# Ranking minibinder variants against a YbjN domain-containing protein

An exposed leucine on a helix marked the middle of the binding site on this bacterial YbjN domain-containing protein. Around it lay other nonpolar side chains, a serine and several acidic residues. The starting design, a minibinder of 67 residues, met this surface with its first helix, third strand and second helix. All structures and binding effects described here were computed, and none was measured.

Target sequence: MKTKEDIEGYLIRLELPFEEVEDGLWVIHDDISHVDNIVVLYDPPIVVFRVKLMEVPTQRREEFFELLLRFNATHMIHGAYGIENGNVVIIDTLQAENLDFNEFQASVEALSLAIAQDYDTLAAFRSPTTS

Starting binder sequence: GPLTPRQKIALEALEALEKYAKLHNAKLDFKYDEDGEPYALIWRYNKKGEIETVRTYRPMAKIVMNQ

This is the structural model for those sequences.
């Protein structure tokens, strides 16, 4: 079982800015990116990665939700889109048992790249309908 | 011909890396480190005209470069 100290060691190896905001809860800060901060939670036997993208739109919601499901099925290497408290999120959950740096780094990278790939398409649903 | 599932994933990873670089007004280069491991370098010129690294990607670069 990987320890909290092992996970912090992985965060240091990423060479991305991060801070521990509560015991076993870290926020990875991107530089000046449009990518939101990635939250990492050590909650044995799991490690959870989470990032919030945007509020769920008020219009074209059925089309929007279908698109999220299609993204989950097509190009999500790690993690999946979800909805939490009215927000679109990406969540990835790993087993802490035998978790190595390569798997840890892959999850961080996958969340970052999913946002870069999909953000503009998803954000278009937040635009008001034009007449 | 049709792309295999692996080739499709690699193309999508490449497109995502390119979008990430564009969002940061940066360039994308694929390189090998001193151990021969592939990585993607996302870099730009700062306001002083100096090269700065925005970010590197490693597992995702392997997905792209192993095709």
């Amino acid at each position: 079982m990987k320890t909290k100290e092992d996970i912090e060691g992985y965060l240091i190896r990423l060479e991305l800015p991060f801070e521990e905001v509560e015991d076993g809860l870290w926020v990875i800060h991107d530089d000046i990116s449009h990518v939101d901060n990635i939250v990492v939670l050590y909650d044995p036997p799991i490690v959870v990665f989470r990032v919030k993208l945007m509020e769920v739109p008020t219009q074209r919601r059925e089309e929007f939700f279908e698109l999220l499901l299609r993204f989950n099925a097509t190009h999500m290497i790690h993690g999946a889109y979800g909805i939490e408290n009215g927000n679109v999120v990406i969540i990835d959950t790993l087993q802490a048992e035998n978790l190595d740096f390569n798997e840890f780094q892959a999850s961080v990278e996958a969340l970052s790249l999913a946002i870069a790939q999909d953000y503009d398409t998803l954000a278009a649903f937040r635009s008001p309908t034009t007449s | 011909g049709p792309l295999t599932p692996r080739q499709k994933i690699a193309l999508e990873a490449l497109e995502a890396l390119e979008k990430y670089a564009k969002l940061h007004n940066a360039k994308l280069d694929f390189k090998y480190d001193e151990d021969g491991e592939p990585y993607a370098l996302i870099w730009r010129y700062n306001k002083k005209g100096e090269i700065e690294t925005v970010r590197t990607y490693r597992p995702m670069a392997k997905i792209v470069m192993n095709q």

Each variant carried one mutation and was compared with the incumbent, the best design up to that point.

## Helix 1 and strand 2

The mutation L17->Y, in helix 1 of the binder, was predicted to impair binding. The original leucine had rested against the target's central leucine, L113, whereas the tyrosine variant could not be placed on the target with confidence. Tyrosine is longer and ends in a polar hydroxyl, so it may have fitted poorly into a space suited to a compact aliphatic group. The starting design remained the incumbent.

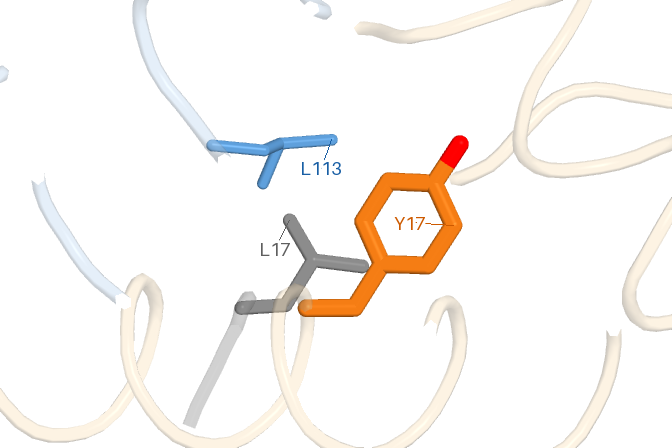
Binder mutation L17->Y is shown beside target L113, with the old side chain in gray, the new one in orange and the target in blue. Only one of the repeated predictions is pictured each time, with dashes for its possible hydrogen bonds; the text goes by what most predictions agree on, which may be fewer bonds.

On strand 2, R44->Y also weakened predicted binding and was dropped. The binder's arginine had made no consistent contact with the target, yet the variant lacked a reliable bound arrangement. The contacts did not explain this result, although an effect on the binder's own fold or charge was possible.

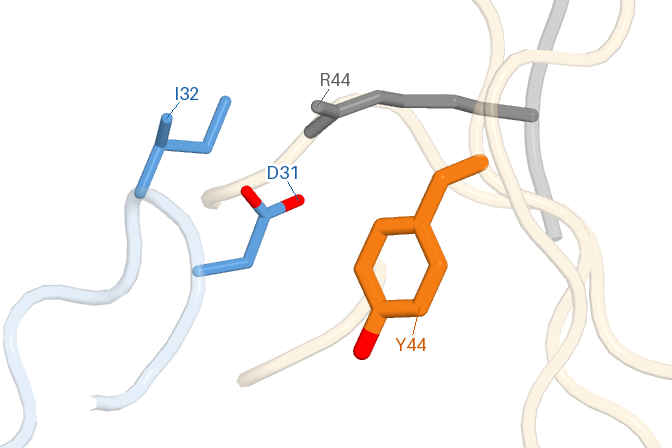
The R44->Y variant is overlaid on the earlier design's pose, with target D31 and I32.

## Strand 3 and the start of helix 2

Replacing a strand 3 tyrosine, Y57->R, was predicted to impair binding. The ring had lain against target E109, S112 and L113, and the residue had formed a hydrogen bond with S112. With arginine, no convincing complex emerged. A positive charge might seem a natural partner for E109, but the result suggested that a ring covering the neighbouring nonpolar surface was worth more. Tyrosine stayed.

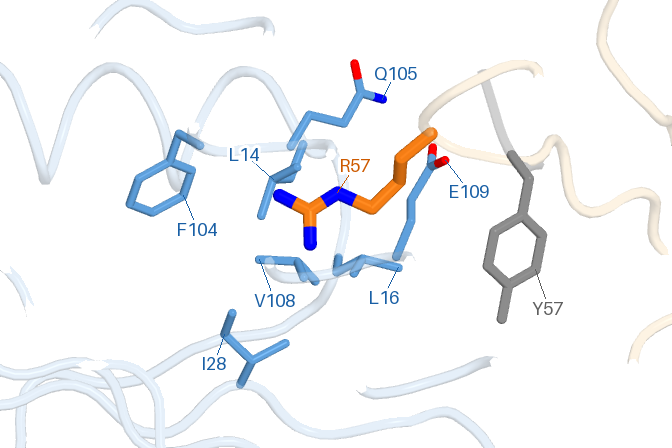
The Y57->R variant is laid onto the earlier design's pose, near target residues including L16, V108 and E109.

Near the start of helix 2, P59->Q was predicted to improve binding. The binder's proline had touched target Q105, A106 and E109. Glutamine kept those contacts, reached N102, and formed hydrogen bonds with both N102 and Q105. Its backbone also bonded to E109, joining the backbones of binder R58 and M60.

Proline has no amide hydrogen to donate, while the free amides at the start of a helix are good partners for a carboxylate. Both the backbone and the polar side chain could therefore have contributed. This variant became the incumbent.

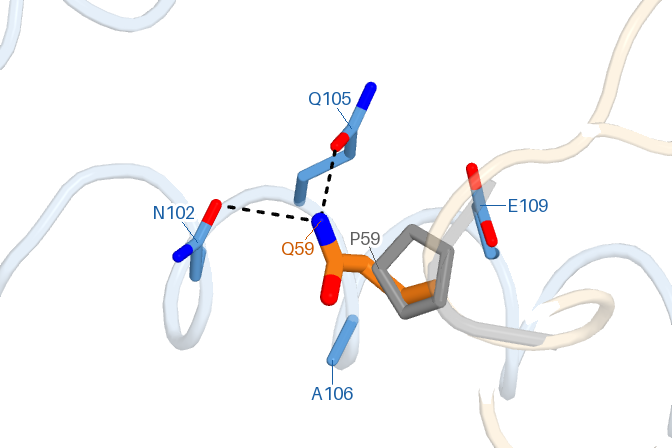
Binder mutation P59->Q is shown with target N102, Q105, A106 and E109.

## The helices and their target partners

Back in helix 1, L17->E caused a large loss in predicted binding and was rejected. The leucine's contact with target L113 gave way to a complex with no dependable geometry. Burying a carboxylate against a hydrocarbon strips away its water without supplying a replacement partner. Together with the tyrosine result, this pointed to a preference for a nonpolar side chain of moderate size at binder position 17.

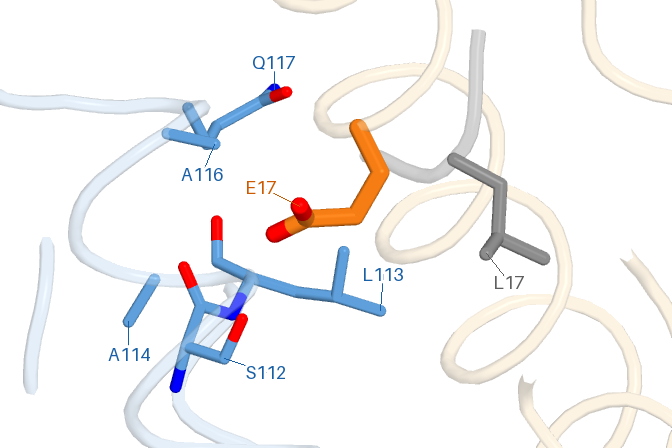
The L17->E variant is superimposed on the earlier design's pose, with target S112, L113, A114, A116 and Q117.

The helix 2 mutation Q59->I was predicted to impair binding. Isoleucine still touched target N102, Q105, A106 and E109, and it retained the backbone hydrogen bond to E109. What disappeared was the hydrogen bonding to N102 and Q105. The comparison suggested that glutamine did more than relieve the backbone of a proline: its amide side chain suited this polar end of the site. Q59 was kept.

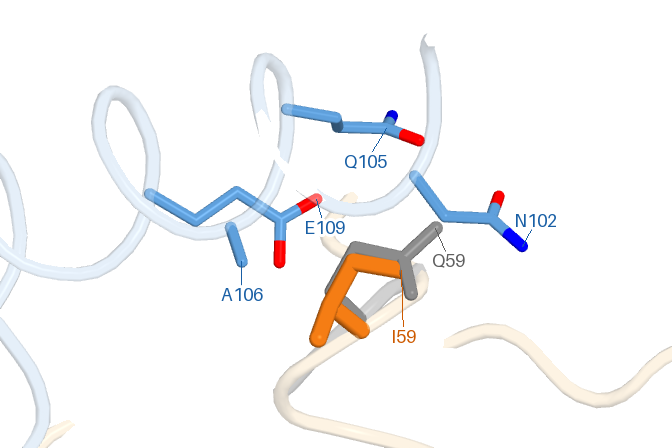
Target N102, Q105, A106 and E109 are drawn around binder mutation Q59->I.

## Along strand 3 and into helix 2

Removing a hydroxyl through Y57->F improved predicted binding. Phenylalanine stayed against target E109 and L113 but gave up the contact and hydrogen bond with S112. Elsewhere, binder Y20 gained a contact with target I32.

A hydrogen bond at an interface has to repay the cost of taking its partners out of water. The tyrosine hydroxyl may not have done so, or its removal may have let the binder settle more comfortably. The new incumbent carried F57 and Q59.

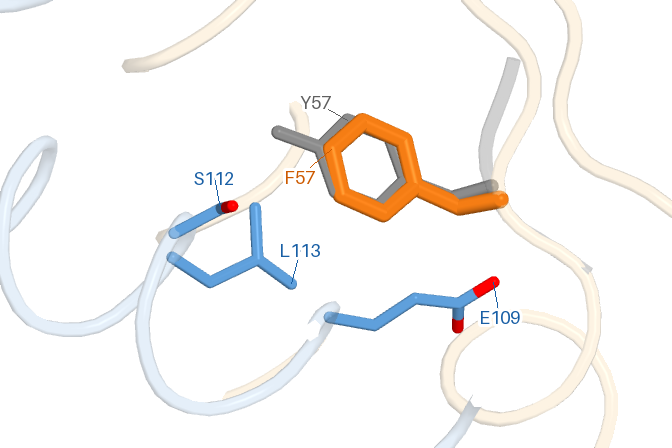
Binder mutation Y57->F is shown against target E109, S112 and L113.

On the same strand, R55->I was predicted to impair binding severely. In the incumbent, this arginine lay against target L16, formed a salt bridge with D30 and made a hydrogen bond to S112. The isoleucine variant had no trustworthy placement. A short, branched hydrocarbon could offer neither the reach nor the polar interactions of arginine, which probably accounted for the loss. R55 was retained.

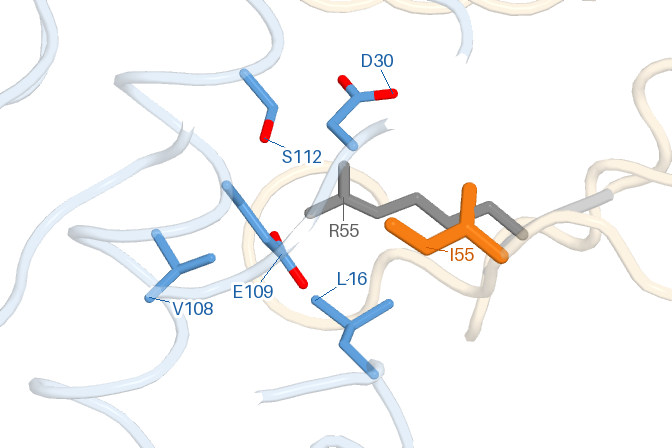
Binder mutation R55->I appears with target L16, D30, V108, E109 and S112.

Predicted binding was essentially unchanged by R58->K, in helix 2. Arginine and lysine both engaged target E109 through a backbone hydrogen bond, which plausibly made the side chains interchangeable. Because both are positive, the comparison left open whether charge mattered here. The incumbent kept R58.

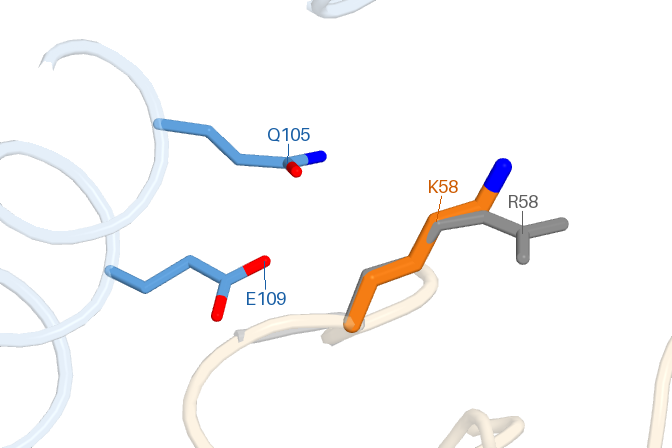
Binder mutation R58->K is shown near target Q105 and E109.

An aromatic replacement on strand 3, R55->Y, sharply reduced predicted binding and was discarded. Where arginine had engaged target L16, D30 and S112, tyrosine left the binder's position uncertain. Tyrosine can donate a hydrogen bond, but it cannot form a salt bridge with aspartate. Read alongside the isoleucine variant, this suggested that the position needed a positive charge on a long, flexible side chain.

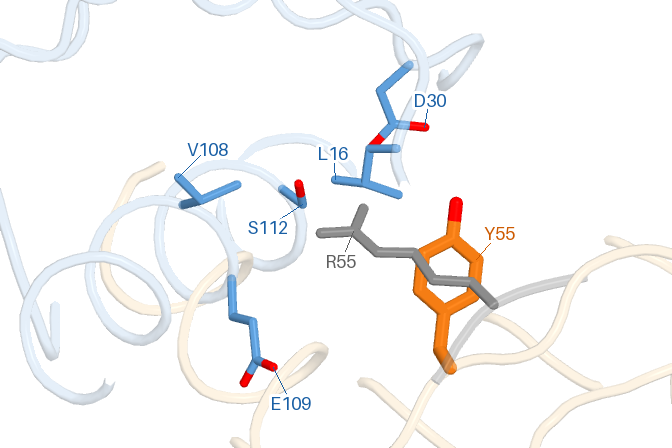
The R55->Y variant is overlaid on the earlier design's pose, with target L16, D30, V108, E109 and S112.

## Around the target's central leucine

In helix 1, A16->E was predicted to impair binding. The binder's alanine had touched target L113, and glutamate touched both L113 and Q117. Other contacts were lost, however: binder I9 with target I77, binder Y20 with target I32, and binder M60 with target A110. The larger, charged residue apparently disturbed the close approach of the two proteins, so a local gain came with losses across the interface. Alanine stayed.

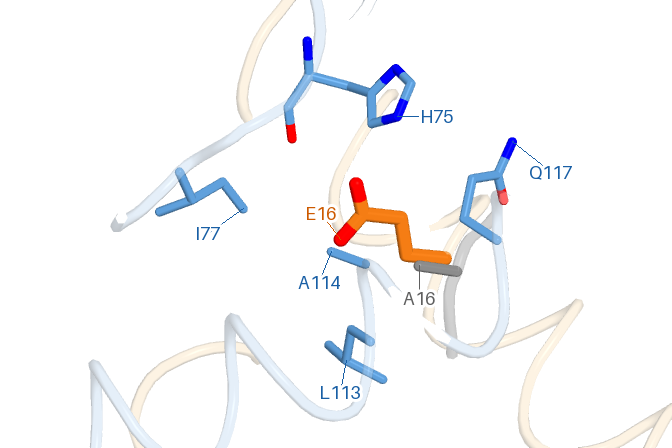
Binder mutation A16->E is drawn with target H75, I77, L113, A114 and Q117.

Enlarging the strand 3 ring with F57->W was predicted to impair binding greatly. Tryptophan kept the contacts with target E109 and L113 and added S112. Binder R58 also reached target Q105, while binder I9 parted from target I77. These changes did not readily explain so large a loss, though the bulky indole may have strained the fit. The incumbent was unchanged.

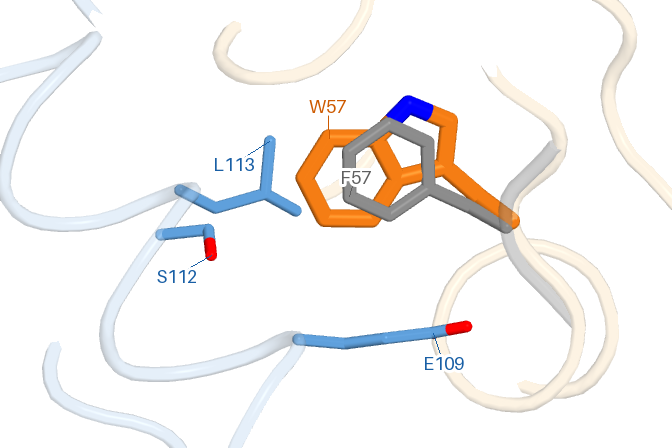
Target E109, S112 and L113 are shown beside binder mutation F57->W.

The helix 1 mutation Y20->G lowered predicted affinity. Tyrosine had formed a hydrogen bond with target D30 and covered I32, L113 and A116, whereas glycine made no lasting contact. The binder shifted, bringing its I9 against target H75 and its A13 and L14 against target L113. Meanwhile, binder E12, A16 and L23 lost their respective contacts with target H75, L113 and A116.

The ring thus seemed to help hold the helix in register, and glycine's flexibility may also have weakened the helix itself. Y20 was retained.

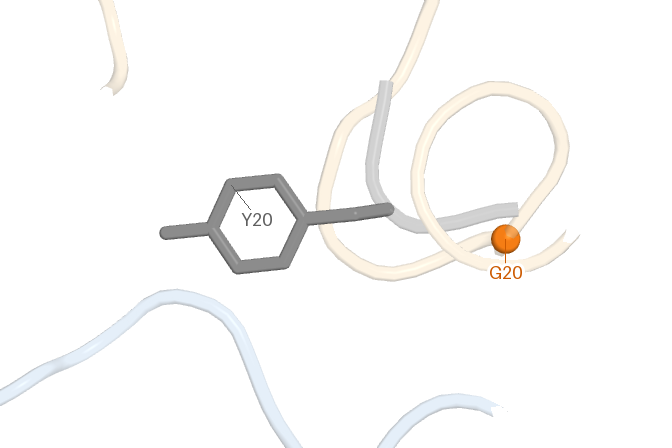
Mutation Y20->G is shown with the old binder laid onto the new pose and no target residue near enough to draw.

With F57->R, predicted binding fell steeply, and the mutation was set aside. Phenylalanine had rested on target E109 and L113, but the arginine variant yielded no credible bound structure. Phenylalanine had now outranked a hydroxylated ring, a larger ring and a charged chain, implying that both size and nonpolar character mattered at this strand 3 position.

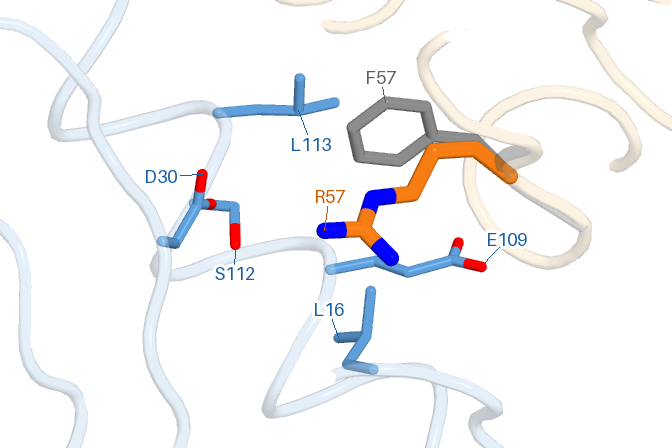
The F57->R variant is placed on the earlier design's pose, with target L16, D30, E109, S112 and L113.

## The flanks of helix 1

The mutation E12->T was predicted to improve binding. The binder's glutamate had simply leaned against target H75. Threonine preserved that contact, added one with I77 and formed a hydrogen bond to the backbone of target T74. Binder M60 also picked up a contact with target A106.

Threonine holds a hydroxyl and a methyl group close to the main chain, a combination that probably suited a spot where a backbone polar group lay beside an isoleucine. T12 joined F57 and Q59 in the incumbent.

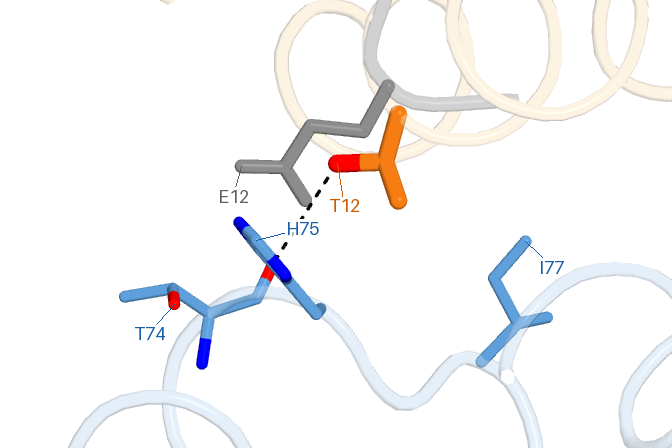
Binder mutation E12->T is shown with target T74, H75 and I77.

Farther along the helix, L23->F was predicted to impair binding and was not adopted. Leucine had sat against target A116, while phenylalanine instead met target I32, S33 and H34. The ring may have been too large for the leucine's place, and its new, partly polar neighbours apparently did not compensate.

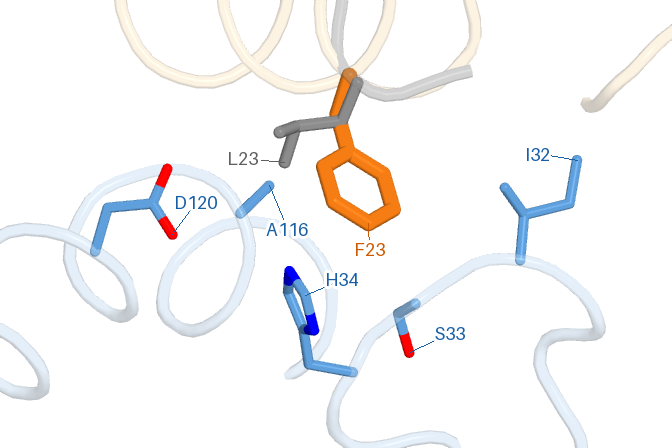
Binder mutation L23->F is drawn with target I32, S33, H34, A116 and D120.

## The whole interface

The best design combined E12->T, Y57->F and P59->Q, and it was predicted to bind far better than the start, with a confidently modelled interface.

Final binder sequence: GPLTPRQKIALTALEALEKYAKLHNAKLDFKYDEDGEPYALIWRYNKKGEIETVRTFRQMAKIVMNQ

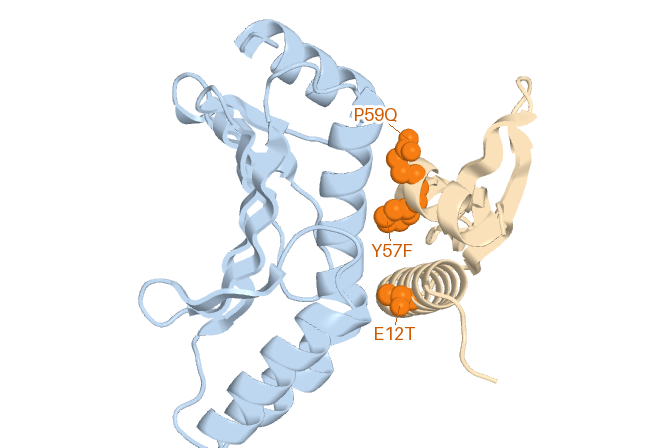
The final complex is shown with the target in pale blue, the binder in pale orange and the side chains that differ from the start as orange spheres.

At the centre, the predictions favored a closely fitted nonpolar cover for target L113: a small residue at binder position 16, leucine at 17 and phenylalanine at 57. Binder Y20 extended this cover while bonding to target D30, and leucine was preferred to phenylalanine at position 23, beside target A116. Binder I9 and M60 both touched target I77, but neither was varied.

Around that centre, the predictions favored specific polar partners: binder R55 for target D30 and S112, binder Q59 for target N102 and Q105, and binder T12 for the backbone of target T74. Target E109 was met by the backbone of binder residues 58 to 60, with lysine serving about as well as arginine at 58.

The choices to avoid, by these predictions, were charge or extra bulk at binder positions 16, 17 and 57, removal of the ring at 20, an uncharged replacement at 55, and a side chain unable to form hydrogen bonds at 59.